The target was a bacterial MarR family transcriptional regulator.

Target sequence: MAVKIARIYDAKEEKGVRVLTDRVWPRGVSKEDANLDHWLKEVAPTSDLRKWFNHDPQLFGAFKEKYEKELRENDDQKEAFEELKQIVKESKQDVLLLFAAKDTEHNQAVILKDLLDNQ

Starting minibinder: NLNLSAEERAARRVYLRRLRRRLRLRRYQYILRYRAEGGRNPAIAAMIDYLWRLIGQVDAQFDELDEMDAAQ

Backbone model:
């Protein structure tokens, strides 16, 4: 069983436990095409942090530190991350973390996968 | 709702988090059952959709609590 990440627009045919990790529903994706097992919107960065980051690769290191702090300290995000850890622990299939961002290397799903791989 | 104290809002959040978690787990259990039965049982599909709507209603209550907190 592995944790994988994929851009939701490119992952229609990807199998596994499908978990959307964005706070807002991706534009142009139907519920049927998303075929989600879970939408853990609270695990996503806060809107303020997402706006601060604005997909800037030069800010990714600072974004990671701020986001990890949110996951430790914000009750909603902490509880959602604990739920995600439980999903991964109990899964008999690969867990697919879905995100909408164009930058496949600098987004919250990359950070979540890293945290889950090192737990 | 607009008259809730900070303590009452915090307690409501704890309750709503637990409820949302139960609804999400129940919905996922129905998804697994739906797939195991061939992905065609309309009663199970309806339950999956109903739980999605209930989760959305819980999310709306969190939005209301967020508005109350921002007014402080």
């Amino acid at each position: 069983m592995a944790v994988k990440i994929a851009r939701i627009y490119d992952a229609k045919e990807e199998k596994g436990v499908r978990v959307l990790t964005d706070r807002v529903w991706p534009r142009g994706v139907s519920k049927e095409d998303a075929n989600l097992d879970h939408w853990l919107k609270e695990v996503a960065p806060t809107s303020d942090l997402r706006k601060w980051f604005n997909h800037d690769p030069q800010l990714f290191g600072a974004f990671k530190e701020k986001y990890e702090k949110e996951l430790r300290e914000n009750d909603d995000q902490k509880e959602a991350f604990e739920e995600l850890k439980q999903i991964v622990k109990e899964s008999k299939q690969d867990v697919l973390l879905l995100f909408a961002a164009k930058d496949t290397e600098h987004n919250q799903a990359v950070i979540l996968k890293d945290l889950l791989d090192n737990q | 709702n607009l008259n809730l104290s900070a303590e009452e809002r915090a307690a409501r959040r704890v309750y709503l988090r637990r409820l949302r978690r139960r609804l999400r787990l129940r919905r996922y259990q129905y998804i697994l059952r739906y797939r195991a039965e061939g992905g065609r049982n309309p009663a199970i599909a309806a339950m999956i959709d109903y739980l999605w709507r209930l989760i959305g209603q819980v999310d709306a209550q969190f939005d209301e609590l967020d508005e109350m907190d921002a007014a402080q």

All structures and outcomes here came from computation rather than measurement.

The first candidate combined G56M and D63E in the binder's second helix, where neither residue had a steady target contact. The pair can be thought of as a predicted upgrade to binding, and it became the current lead. M56 lay against target W39, while E63 found no partner and binder R17 lost its salt bridge to target E79. Methionine plausibly supplied nonpolar surface and helix stability that glycine lacked, although neither change was tested alone.

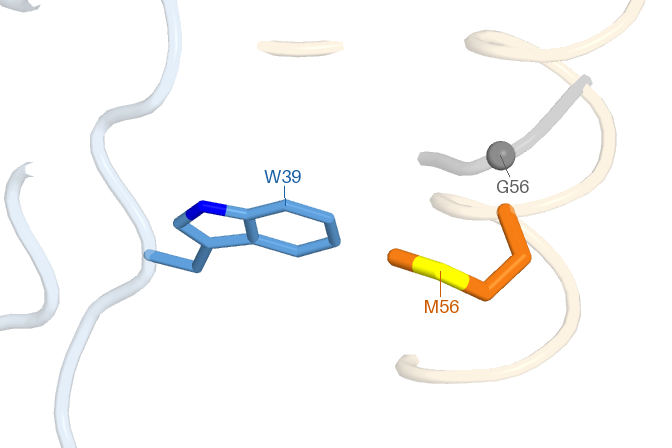
G56M beside target W39, with the old residue in gray, the new in orange and the target's in blue. Here and below, any dashes link polar atoms that lie close in one sampled model; a bond that most other predictions lack is treated as absent in the text.

Y28W and I31P altered the first helix, where Y28 rested on target D37 and H38, and I31 grazed target L36 and D37. The variant showed far poorer predicted binding and could not be placed reliably on the target. Proline, which lacks the amide hydrogen a helix needs, probably distorted the backbone, and tryptophan may have been too bulky.

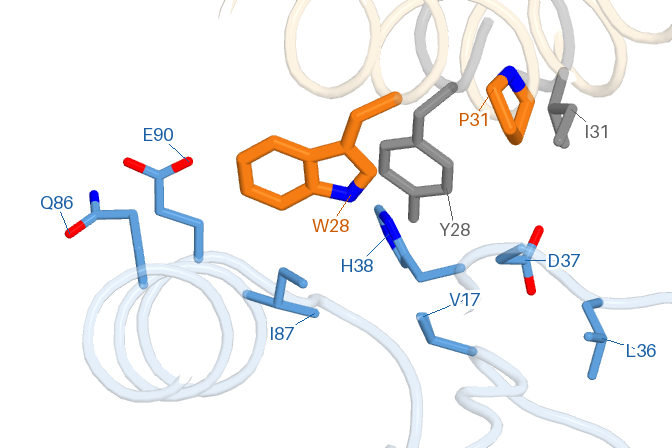
Y28W and I31P near target L36, D37 and H38.

R20P and R21M replaced first-helix arginines that formed salt bridges with target E42 and E79, respectively. When this variant was assessed, its modelled binding was much weaker than the current lead's. No dependable pose emerged, and lost charge pairing or a kinked helix could each explain why.

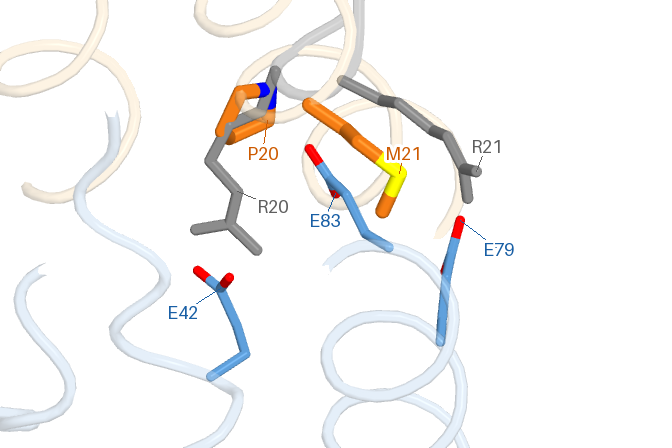
R20P and R21M laid onto the earlier pose, with target E42, E79 and E83.

Y50R changed a second-helix residue with no lasting target contact. As I read the prediction, it was a gain for binding, and it was carried forward. R50 had no steady partner either, but binder R17 regained its bridge to target E79. Added positive charge may have suited the acidic site from a distance; direct contacts at position 50 offered no explanation.

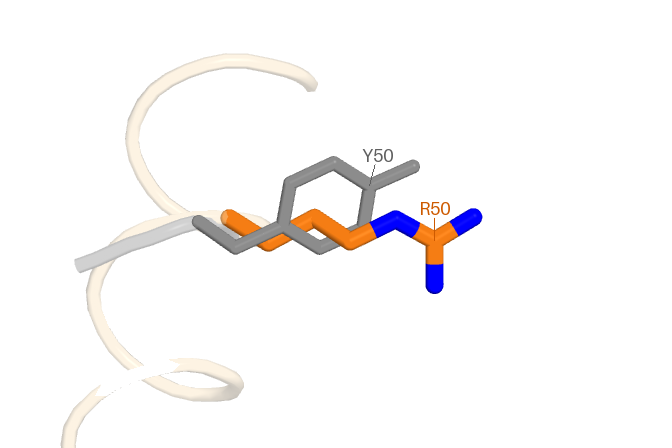
Y50R, with no target residue close enough to draw.

D49Y and M56Y put tyrosines in the second helix, where D49 had paired with target K31 and M56 had leaned on target W39. Applied to the current lead, they strongly disfavored predicted binding. The model left the complex unresolved, perhaps because a salt bridge was removed or because a rigid ring fitted less well than flexible methionine.

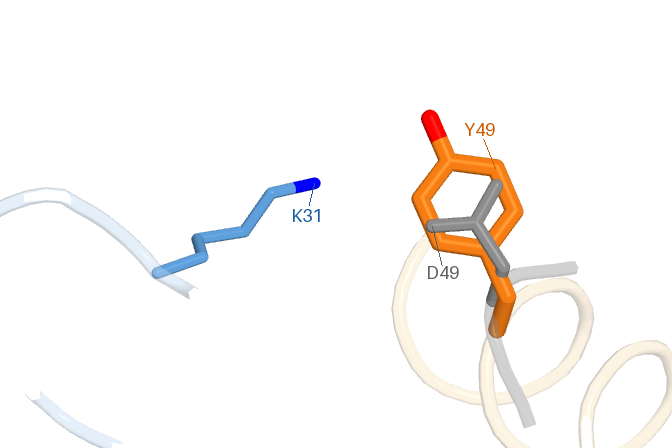
D49Y beside target K31.

R17I, R24N and R35K came together in the first helix. R17 had bridged to target D76 and E79, and R35 to target D37. R24 had hydrogen-bonded to the target's W39 backbone, lain against its L40 and paired with its E42 and E83. The set amounted to a large downgrade in computed binding, without a trustworthy pose. Neutral replacements for two arginines likely matched the acidic surface poorly, even though lysine preserved the charge at position 35.

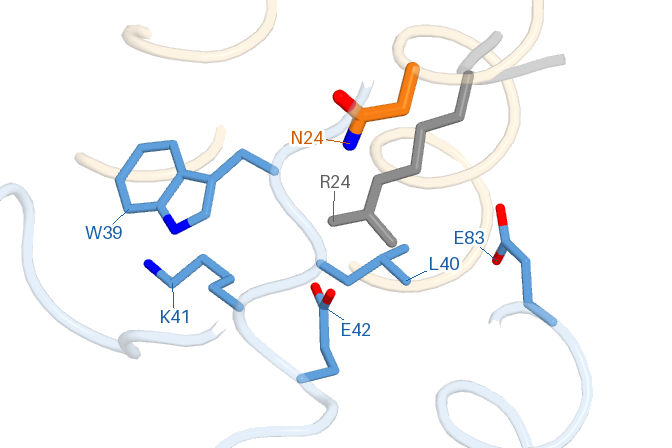
R24N among target W39, L40, E42 and E83.

R21K and R24P changed the arginine paired with target E79 and the one reaching target W39, L40, E42 and E83. This candidate showed much poorer modelled binding, and its placement was uncertain. Lysine kept the charge, so suspicion fell mainly on proline, which removed the long side chain and could also bend the helix.

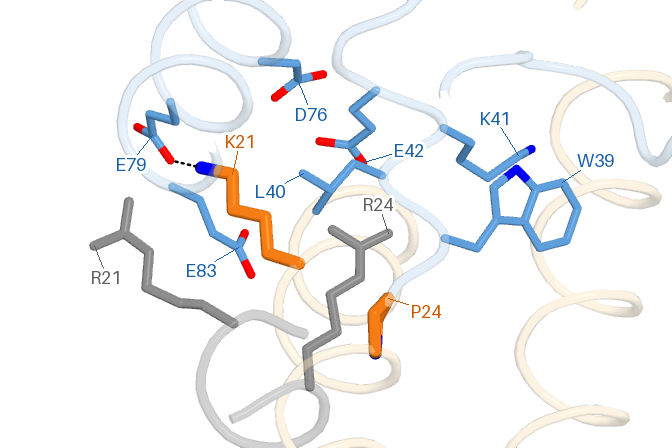
R21K and R24P near target W39, E42, E79 and E83.

R27H, W52Y and D59L spanned both helices. R27 had brushed target L36 and D37, W52 had nestled against target W25, K31 and W39, and D59 had paired with target K41 while close to the like-charged E42. Binding for this variant was predicted to be far weaker than the current lead's. No credible arrangement was found. Tyrosine may have covered the aromatic patch less fully than tryptophan, but the three effects could not be separated.

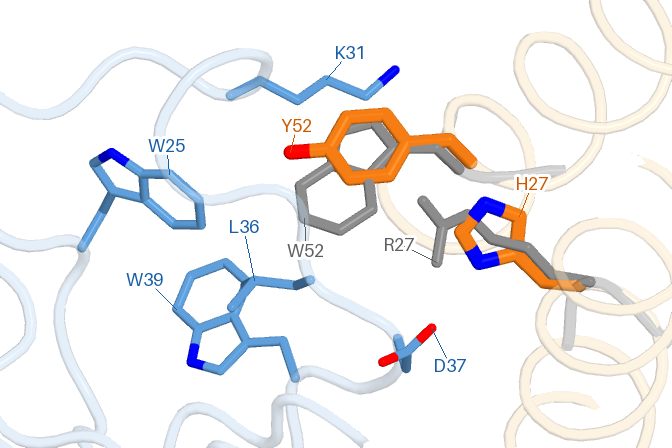
W52Y and R27H laid onto the earlier pose, with target W25, K31, L36, D37 and W39.

R17Y and Y28S replaced the arginine engaging target D76 and E79 and the ring lying on target D37 and H38. I took the result as a heavy loss for predicted binding. The pose was unreliable, plausibly because tyrosine could not replace a positive charge, nor serine a broad packing surface.

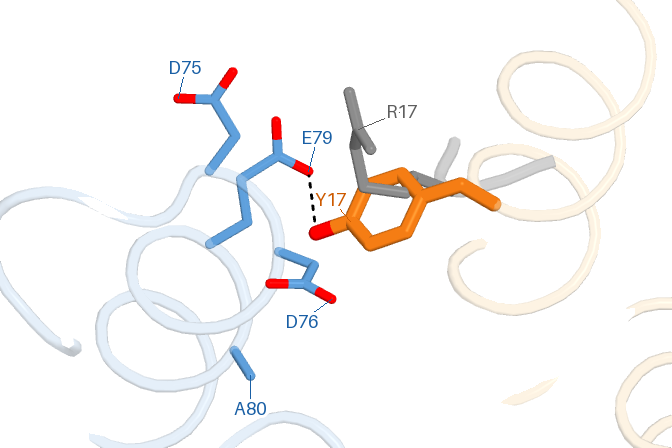
R17Y near target D75, D76 and E79.

R20M, R24T and R27V ran along one face of the first helix. R20 and R24 had shared target E42, R24 also reaching target W39, L40 and E83, while R27 skimmed target L36 and D37. Introduced into the current lead, the changes sharply disfavored computed binding and left no well-defined complex. Stripping positive charge from the face opposite the target's carboxylates was the likely cause.

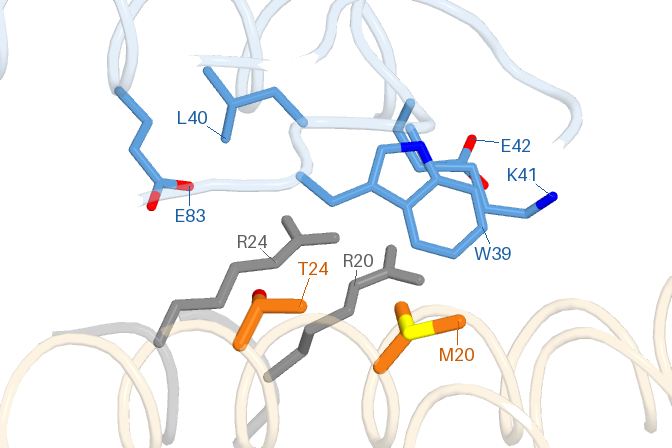
R20M and R24T near target W39, L40, E42 and E83.

D49E and D59S altered the second-helix aspartates paired with target K31 and K41, respectively. Together they can be regarded as an upgrade to predicted binding, and both were kept. E49 preserved the bridge to K31, while S59 only grazed target K41 and E42. Binder R21 now rested on target E83, and binder R17 met target D75 but lost its bridge to E79. Relieving repulsion from E42 may have outweighed giving up the K41 bridge, although glutamate's longer reach could also have helped.

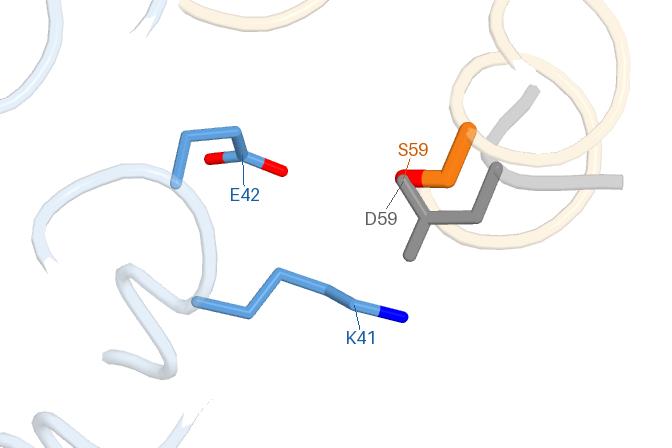
D59S beside target K41 and E42.

R17L, R24I and S59D followed. R17 had touched target D75, D76 and E79, R24 still held target W39, L40, E42 and E83, and S59 sat at the edge of target K41 and E42. The variant showed far poorer expected binding, with no convincing pose. Hydrocarbon side chains could not reproduce arginine's polar bonds, and aspartate presumably restored the repulsion from E42.

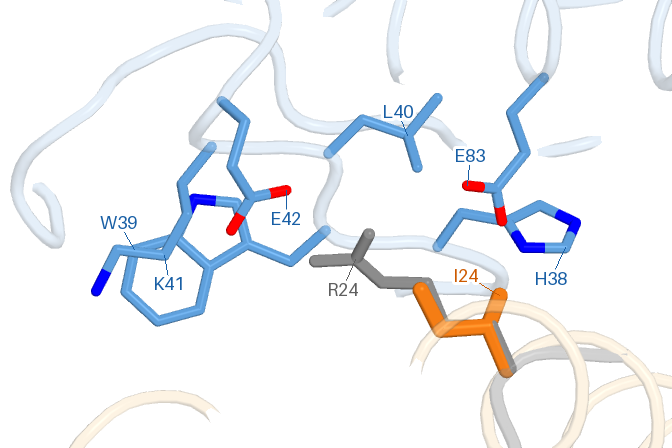
R24I laid onto the earlier pose, with target W39, L40, E42 and E83.

L51H, Q57E and F62Y lay in the second helix. Of the old residues, only F62 reached the target, lightly touching its D76. On assessment, this candidate's predicted binding was stronger than the current lead's, and all three changes were adopted. Y62 settled against D76, while H51 and E57 made no steady contact. Target D76 traded its bridge with binder R17 for one with R20, binder S59 hydrogen-bonded to target E42, and binder R27 no longer sat near the like-charged target K31. Tyrosine's hydroxyl may have suited this polar edge, but its contribution was not isolated.

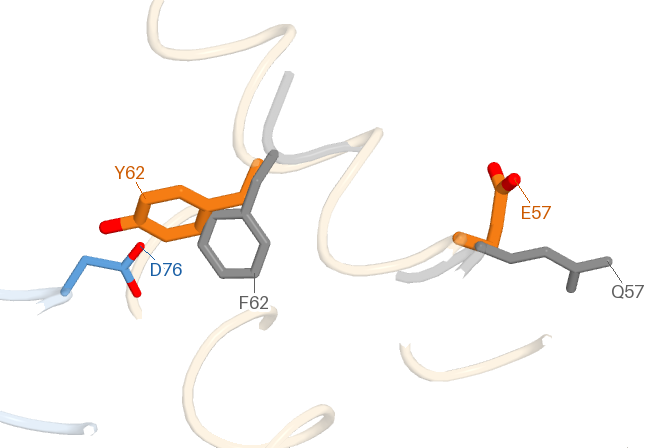
F62Y and Q57E, with target D76.

N1S, in the binder's opening loop, and E67A, in its second helix, replaced residues without stable target partners. To my eye, the pair was a non-event for predicted binding, and the current lead stood. Neither new residue engaged the target, which probably explained the indifference.

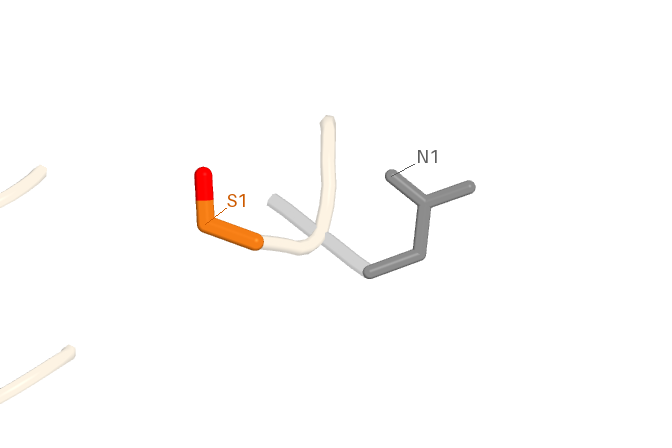
N1S, with the old binder laid onto the new pose and no target residue close enough to draw.

R17N, R21N and Y62H changed residues facing an acidic stretch of the target: R17 lay on its D75 and E79, R21 engaged its E79 and E83, and Y62 met its D76. Applied together, they greatly disfavored modelled binding, and the binder could not be positioned with confidence. Asparagine likely lacked the necessary reach and charge, while histidine's share remained unknown.

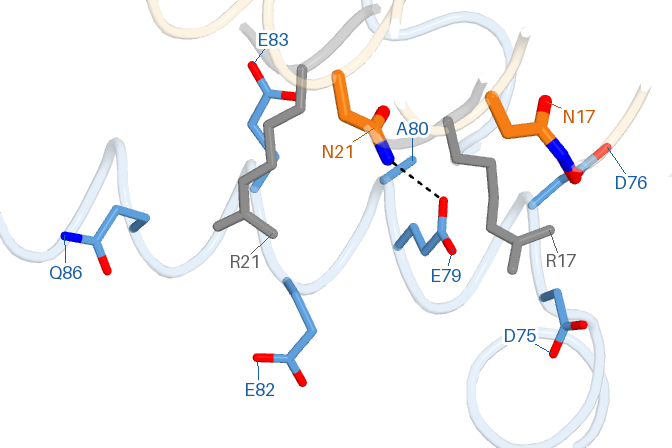
R17N and R21N near target D75, D76, E79 and E83.

I44V and R53Q changed second-helix residues that had no persistent target contacts. They are best thought of as neutral for predicted binding, and were not kept. V44 and Q53 likewise stayed unengaged, suggesting that not every binder arginine mattered equally.

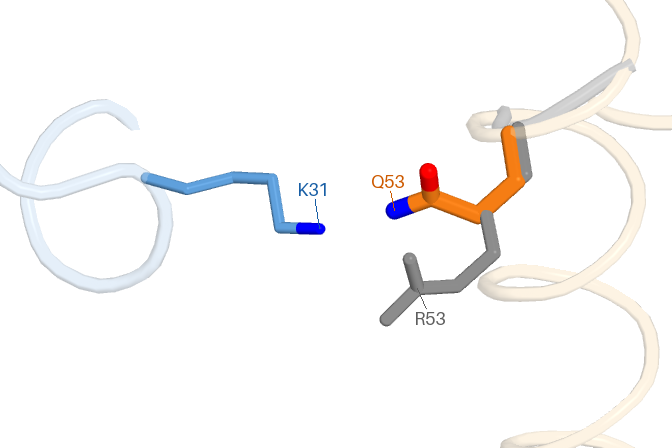
R53Q, with target K31.

L2M exchanged a residue in the opening loop that had no regular contact with the target. The variant showed essentially unchanged computed binding, so the current lead remained. Methionine gained no partner, as might be expected of a conservative swap outside the interface.

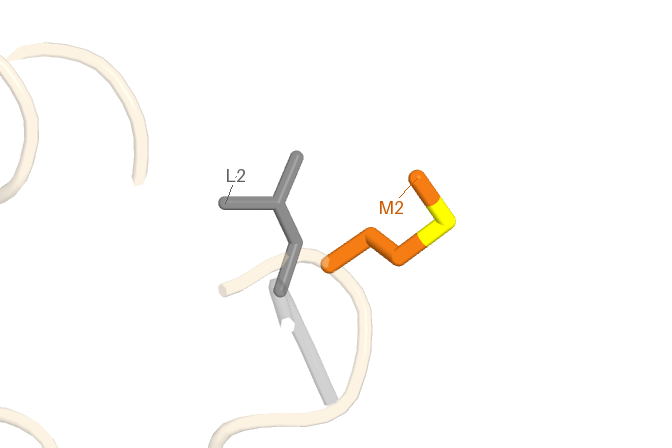
L2M, with no target residue close enough to draw.

The best design overall carried D49E, Y50R, L51H, G56M, Q57E, D59S, F62Y and D63E. It was predicted to bind far better than the start, through a confidently modelled interface.

Final sequence: NLNLSAEERAARRVYLRRLRRRLRLRRYQYILRYRAEGGRNPAIAAMIERHWRLIMEVSAQYEELDEMDAAQ

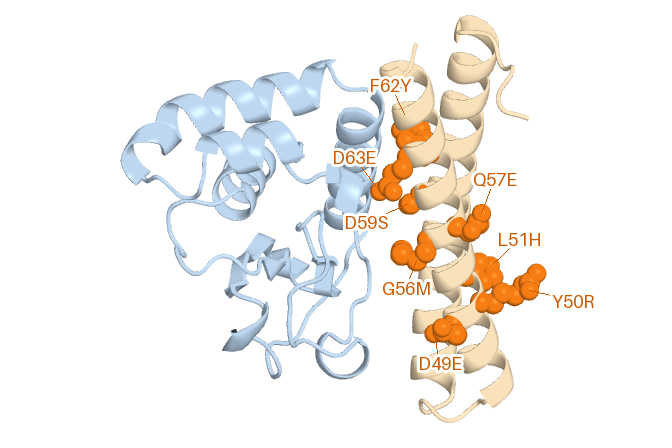
The final complex, with the target pale blue, the binder pale orange and side chains that differ from the start as orange spheres.

Against this target, the predictions favored a first helix presenting long, positive side chains to the acidic surface. Binder R17, R20, R21 and R24 together covered target E42, D75, D76, E79 and E83, with R24 also bonding to the W39 backbone. Farther along, binder R27 and R35 held the backbone and side chain of target D37, respectively, and the ring of binder Y28 lay on target D37 and H38.

On the second helix, the predictions favored large nonpolar residues, W52 and M56, at the patch around target W39. Around them they favored an acid at position 49 for target K31, a small neutral polar residue at 59 beside target E42, and tyrosine at 62 against target D76. Arginine at 50 helped without a steady contact. They disfavored prolines in the first helix, neutral replacements for its interface arginines, and substitutions at Y28 or W52, though each of these warnings came from candidates carrying several changes at once.